Side-chain edits in a minibinder against holo-[acyl-carrier-protein] synthase

The target, holo-[acyl-carrier-protein] synthase from Pseudobutyrivibrio: MRGVLGVGIDLVSISEIKDLDERTKGAFVKQTYSEIEKEDAKSASNYYEFLAGRFAVKEAVYKAICGSFTDINFDFRRVETKRMSNGAPKFIQNEQLLKILKTIGATDVKISISNQGDLAIAIAELIS

The starting binder, 63 residues long: GLTYHFRRDEEGARLEAMTKAELAAYFGRPVAVFETDSFKFVFVLDPDGEPIEFFVVPRPPRQ

A model of the two together, with the target as the first chain:
């Protein structure tokens, strides 16, 4: 039986993400999102809603691994998801993410995103 | 380009505790600050408002 190694949840303000993008002249987005995430955001019906949802995923994953992750630098761009054809987010597997998962004994990460008004919410579950 | 710093050390803790005004005085430059539950983001700006350094500082867990 597979177990849950950790759970994280995060709420993100869409308008705060927009304000931060503007105040940093794009630097926050450049440093926080992968190229795939930025391309998906450009094709989304609501650009900042999409970015806020993906930021919430990154934070939720961090919270889920917080106790095991203290010795490894966290790179927001490497906790990246792509929009699948059915609309669901899916992690893009890369060497850094796989190393983190292996280090903590996780074989999978399950995520879900929801939006309401100015808020995006994400949950992340680390599965053994 | 923009230099990225992820600071989990004592320096990071000092940056997390500072206000925007204190950060600007500390770096001798304007800053943009953004806080989440888990992180404090600090962008150090040049005189034209362009970010030149980027700090991500973990915040203490809530009690």
């Amino acid at each position: 039986m597979r177990g849950v190694l950790g759970v994280g949840i995060d709420l993100v303000s869409i308008s705060e993400i927009k304000d931060l993008d503007e105040r940093t002249k794009g630097a926050f987005v450049k440093q926080t999102y992968s190229e795939i995430e930025k391309e998906d955001a450009k094709s989304a019906s609501n650009y900042y809603e999409f970015l806020a949802g993906r930021f919430a995923v990154k934070e939720a994953v961090y919270k889920a691994i917080c106790g095991s992750f203290t010795d490894i630098n966290f790179d927001f761009r490497r906790v990246e998801t792509k929009r699948m054809s059915n609309g669901a987010p899916k992690f893009i597997q890369n060497e850094q993410l796989l190393k983190i998962l292996k280090t903590i004994g996780a074989t999978d990460v399950k995520i879900s995103i929801s939006n309401q008004g100015d808020l995006a919410i994400a949950i992340a579950e680390l599965i053994s | 380009g923009l230099t990225y710093h992820f600071r989990r050390d004592e320096e990071g803790a000092r940056l997390e505790a500072m206000t925007k005004a204190e950060l600007a005085a500390y770096f001798g430059r304007p800053v943009a600050v953004f806080e989440t539950d888990s992180f404090k983001f600090v962008f150090v700006l040049d005189p034209d408002g362009e970010p030149i350094e980027f700090f991500v500082v973990p915040r203490p867990p809530r009690q």

The target site is mostly helical. It offers hydrophobic and aromatic side chains, including L20, F28, F55, Y62 and F76, alongside polar ones such as R23, K25, Q31, E59 and K63, and a loop containing N73, F74 and D75. The binder meets it with four strands and their adjoining loops.

All structures here, and all gains, losses and ties in binding, are computational estimates rather than measurements. Each round edits the current lead, the best binder so far.

1. Binder L2 rests against target Q31, and binder F43 against target T24, A27 and F28. Would L2H/F43Q be a step backward? Yes, predicted binding worsens. The variant has no reliable pose, so its contacts are unknown. Both edits make a hydrophobic side chain polar, and this round cannot separate their effects.

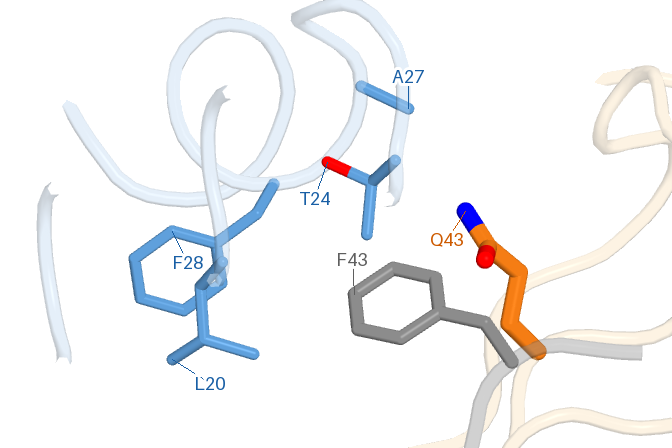
F43Q near target L20, T24, A27 and F28, with the old side chain gray, the new one orange and target residues blue. Each close-up shows one of several predicted models, with close polar atoms joined by dashes; a bond that most other predictions lack is treated as absent in the text.

2. On the binder's third strand, F39 touches target E59, Y62 and F76, while F41 touches target F28, F55 and F76. Which word describes the predicted binding consequence of F39Y/F41L? Decline. The variant cannot be placed with confidence. An added hydroxyl or a lost ring may fit this largely aromatic surface poorly.

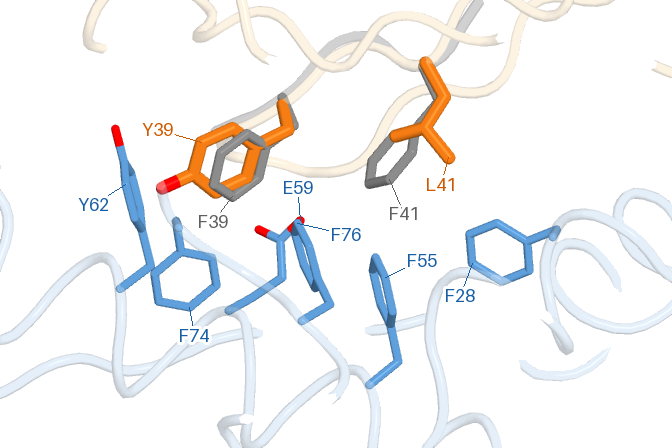
F39Y/F41L laid onto the earlier design's pose, near target F28, F55, E59, Y62 and F76.

3. Binder F6 lies against target N73 and F74, and binder E50 forms a salt bridge with target K25. Is F6Y/E50D predicted to bind worse than the current lead? No, better, and both edits carry forward. The new residues keep the same partners, while binder Y4 loses its hydrogen bond to the target F74 backbone. These contacts do not explain the gain.

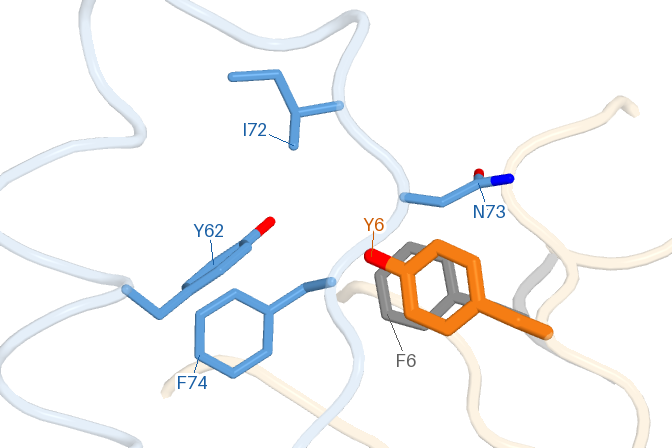
F6Y near target Y62, I72, N73 and F74.

4. Binder F43, on the third strand, covers target T24, A27 and F28. Could F43Q alone give a tighter hold? No, the predicted hold is far looser. No dependable pose emerges. Flexible, polar glutamine probably cannot replace a broad hydrophobic ring against this helix.

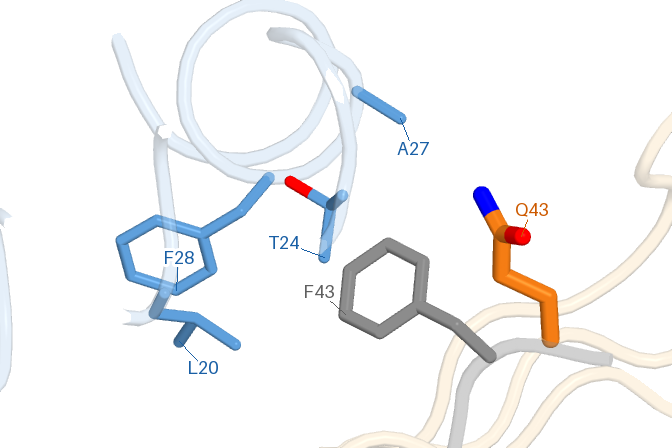
F43Q near target L20, T24, A27 and F28.

5. Binder Y6, on the first strand, leans on target N73 and F74. Does Y6T leave predicted binding increased, decreased or unchanged? Decreased. Threonine makes no lasting contact, and binder R8 loses its salt bridge to target D71. The short side chain probably cannot reach the target loop.

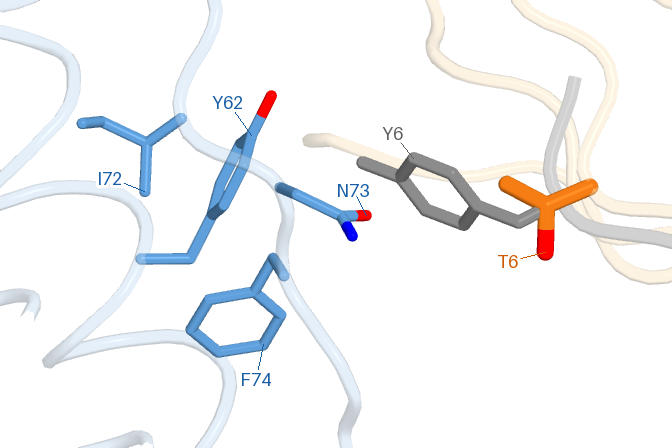
Y6T near target Y62, I72, N73 and F74.

6. Binder R8, in a loop, pairs with target D71 and hydrogen-bonds to the target T70 backbone. Would R8E be a step backward? Yes, modelled binding worsens greatly. Glutamate only grazes target N73, and both interactions disappear. A negative charge near the target's aspartate likely turns attraction into repulsion.

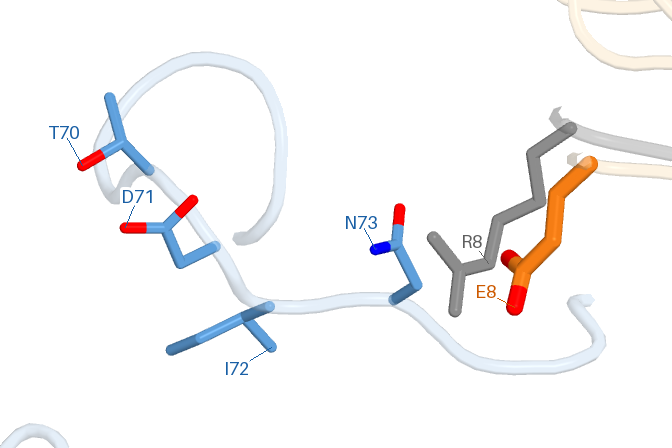
R8E near target T70, D71, I72 and N73.

7. Binder A32 just reaches target R23 and T24, while binder T36 touches target F55 and E59, hydrogen-bonding to the latter. What is the predicted result of A32I/T36S? Improvement, and this becomes the current lead. Isoleucine now sits against target R23 and T24, and serine keeps the F55 contact and the hydrogen bond. Fuller packing from the second strand may help, but neither edit is tested alone.

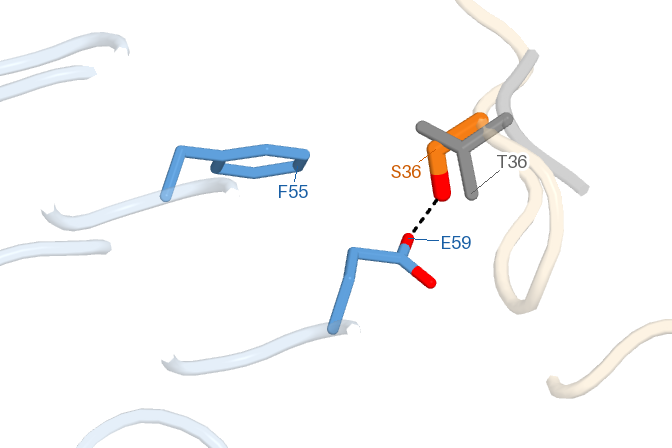
T36S near target F55 and E59.

8. In the current lead, binder Y6 only brushes target Y62, N73 and F74. Is Y6F expected to bind worse? No, the two are comparable, and tyrosine stays. Phenylalanine rests on target F74, while binder R8 loses a hydrogen bond to target N73. The hydroxyl seems to add little in this setting.

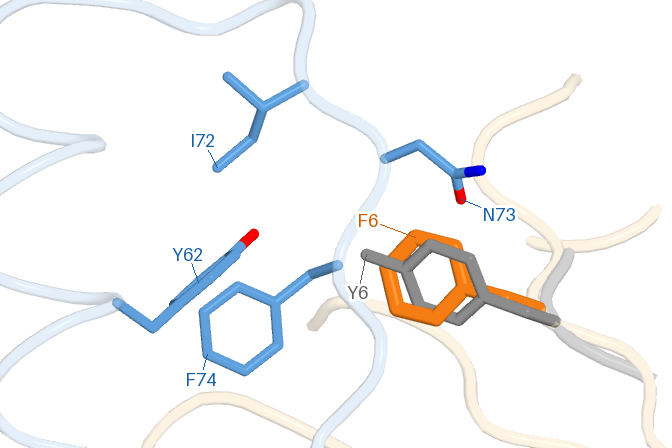
Y6F near target Y62, I72, N73 and F74.

9. Binder F43 still lies across target T24, A27 and F28. Could F43L tighten the hold? No, the computed hold is much looser. The variant's placement is uncertain. Since leucine and glutamine both fall far short, the position appears to need the ring's size and flat shape as well as hydrophobicity.

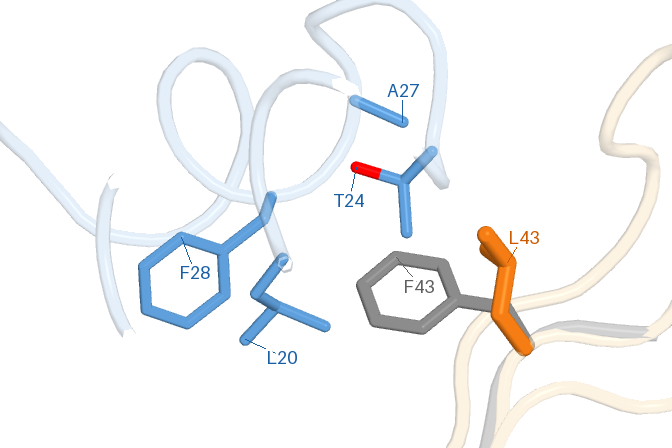
F43L laid onto the earlier design's pose, near target L20, T24, A27 and F28.

10. Binder V33 skims target R23, and binder S36 touches target F55 and hydrogen-bonds to target E59. Is predicted binding increased, decreased or unchanged by V33Q/S36Y? Decreased. Glutamine finds no stable partner, and tyrosine meets both target residues without the hydrogen bond. Binder F34 loses contact with target F55, and binder F41 with target F28. The bulky tyrosine may disturb nearby packing, though either edit could be responsible.

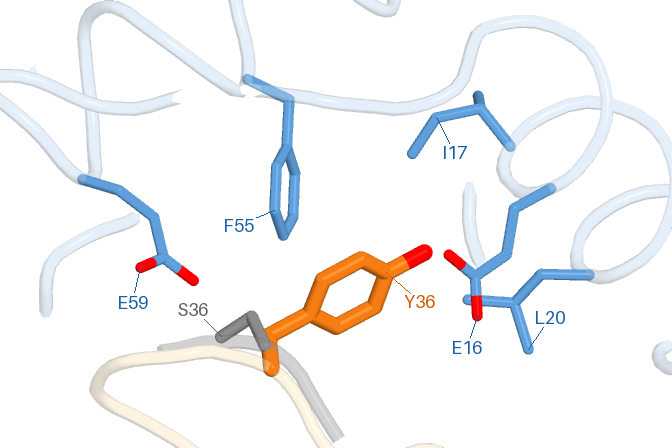
S36Y near target E16, I17, L20, F55 and E59.

11. Binder F54, on the fourth strand, sits against target Q31. Would F54L be a step backward? No, it is a predicted step forward and joins the current lead. Leucine keeps that contact, and binder F34 gains one with target E16. A smaller hydrophobic side chain may let the strands settle more comfortably.

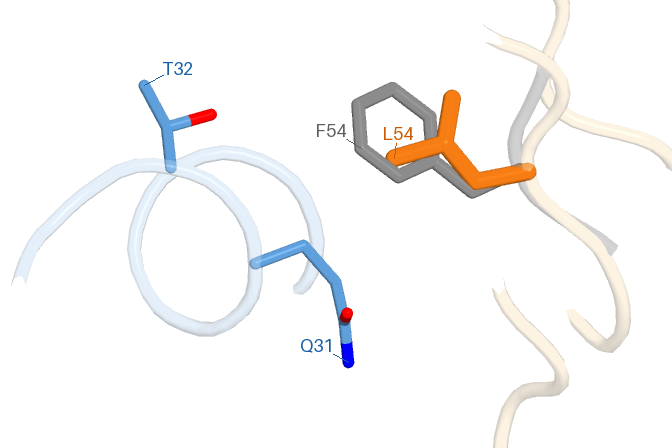
F54L near target Q31 and T32.

12. Binder Y4 now touches and hydrogen-bonds to target R77, and binder R8 rests on target N73. What effect is Y4Q/R8S predicted to have on binding? Negligible, so neither edit is kept. Glutamine hydrogen-bonds to target Q31, and serine scarcely reaches target D71. The new bond may offset the losses, or the old contacts may matter little.

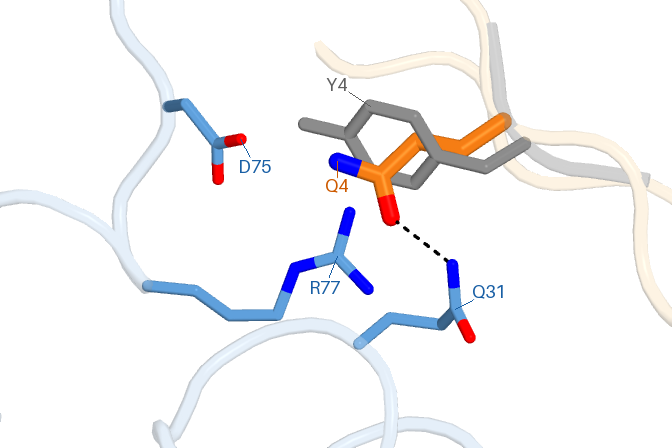
Y4Q near target Q31, D75 and R77.

13. Binder F41 nestles among target F28, F55 and F76, and the backbone of binder D48 hydrogen-bonds to target K25. Is F41I/D48E worse at binding than the current lead? Yes, it is predicted to be worse. Glutamate preserves the backbone bond, but isoleucine only brushes target F28 and F76. Lost aromatic packing is the likelier cause, although the edits are not separated.

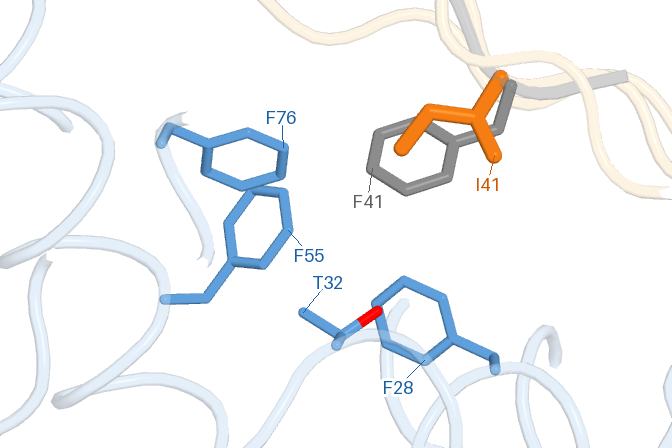
F41I near target F28, T32, F55 and F76.

14. Binder Y6 now hydrogen-bonds to target N73 and the F74 backbone, and lies against target F74 and D75. Binder S38 touches target Y62 and bonds to target E59 through both backbone and side chain. Could Y6H/S38R give a tighter hold? No, a looser one is predicted. Histidine keeps only the target F74 contacts. Arginine loses the side-chain bond and presses on target Y62 and K63. Lost hydrogen bonds and neighbouring positive charges could both contribute.

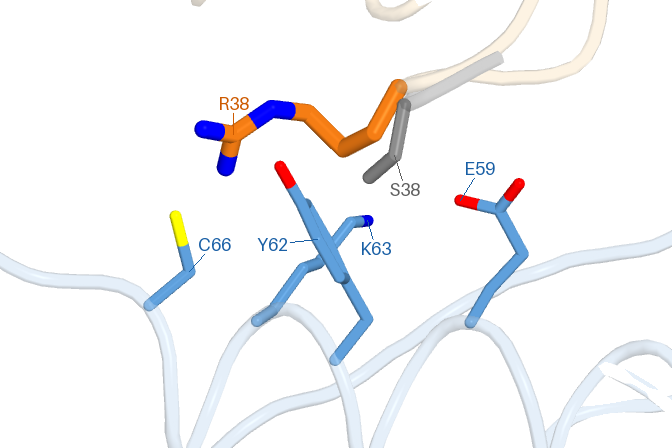
S38R near target E59, Y62, K63 and C66.

15. Binder L2, near the chain's start, touches target Q31. Does L2Y leave computed binding increased, decreased or unchanged? Essentially unchanged, so leucine stays. Tyrosine contacts target A27 and Q31, hydrogen-bonding to Q31 and the A27 backbone. These bonds may merely replace bonds to water.

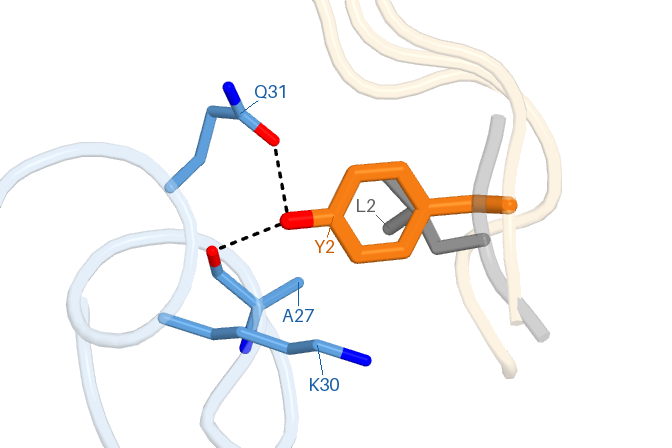
L2Y near target A27, K30 and Q31.

16. Binder I32 rests on target R23 and T24, and binder G49 grazes target K25. Would I32K/G49V be a step backward? Yes, predicted binding falls sharply. Lysine keeps only the contact with target R23, and valine still just skims target K25, though binder V33 gains a backbone bond to target R23. Lysine may be repelled by the arginine, or valine may strain a loop that relies on glycine's flexibility.

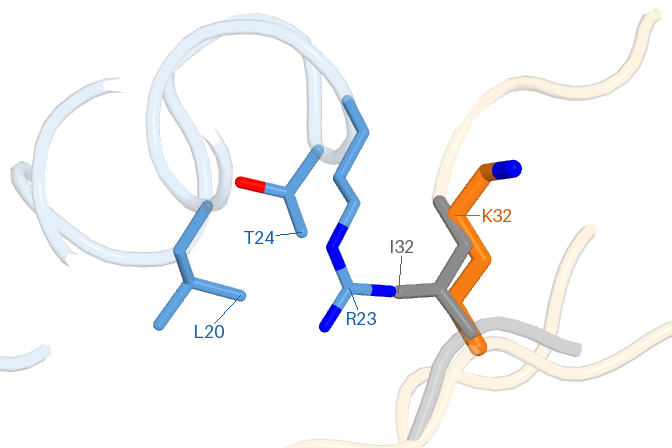
I32K near target L20, R23 and T24.

17. Binder I32 again starts against target R23 and T24, with binder L54 against target Q31. Is I32Y/L54N predicted to bind worse than the current lead? Yes, worse. Tyrosine adds contact with target L20, and asparagine trades packing for a hydrogen bond to target Q31. The added contacts do not explain the decline, which might reflect crowding at binder position 32 or lost hydrophobic surface at 54.

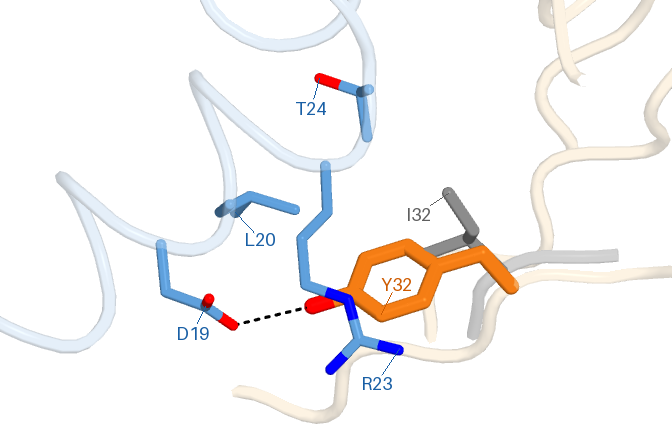
I32Y near target D19, L20, R23 and T24.

18. Binder Y6 hydrogen-bonds to target N73 and the F74 backbone, while binder D37 forms a salt bridge with target K63 close to the like-charged target D10. Could Y6W/D37L give a tighter hold? No, the modelled hold is looser. Tryptophan lies against target Y62, N73 and F74 without those bonds. Leucine makes only glancing contacts, and binder S38 loses its bonds to target E59. The lost polar interactions probably outweigh any relief from repulsion.

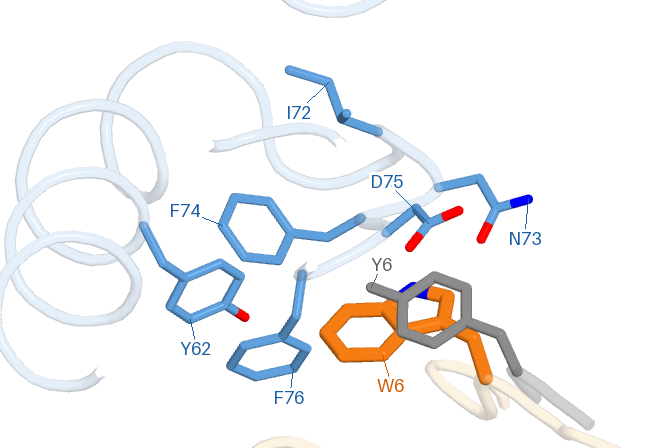
Y6W near target Y62, N73, F74, D75 and F76.

The best design of the series carries F6Y/A32I/T36S/E50D/F54L, from rounds 3, 7 and 11. Its predicted binding is far better than the start's, and its interface is modelled with confidence.

Its sequence: GLTYHYRRDEEGARLEAMTKAELAAYFGRPVIVFESDSFKFVFVLDPDGDPIELFVVPRPPRQ

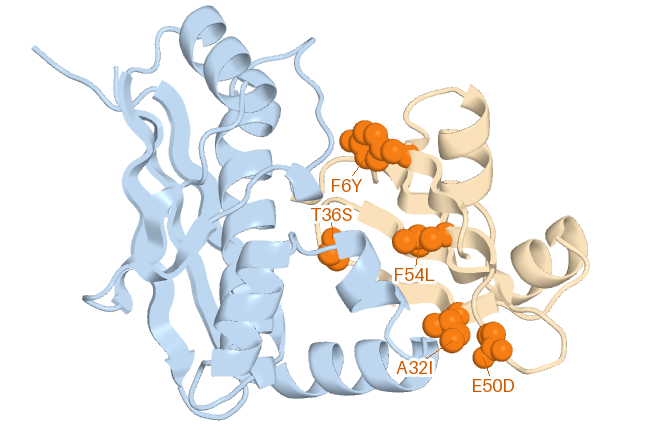
The whole final complex, with the target pale blue, the binder pale orange and side chains that differ from the start as orange spheres.

The predictions favor an aromatic core of binder F34, F39, F41 and F43 over the target's hydrophobic helical surface. The evidence is strongest for F43, where glutamine and leucine each cost heavily. Support for F39 and F41 comes from paired edits, and for F34 from contacts alone.

Around that core, they favor medium-sized hydrophobic side chains at binder positions 32 and 54, and tyrosine or phenylalanine at 6. They also favor small polar residues at 36 to 38, with serines bonding to target E59 and aspartate pairing with target K63. An acidic residue at binder position 50 maintains the bridge to target K25, while binder positions 2 and 4 appear more tolerant.

The predictions argue against removing core rings, shortening binder position 6 to threonine or placing a negative charge at 8. Less certainly, because the edits come in pairs, they disfavor bulky residues at 36 to 38, lysine at 32 and valine in place of binder G49. Extra contacts alone do not ensure better predicted binding.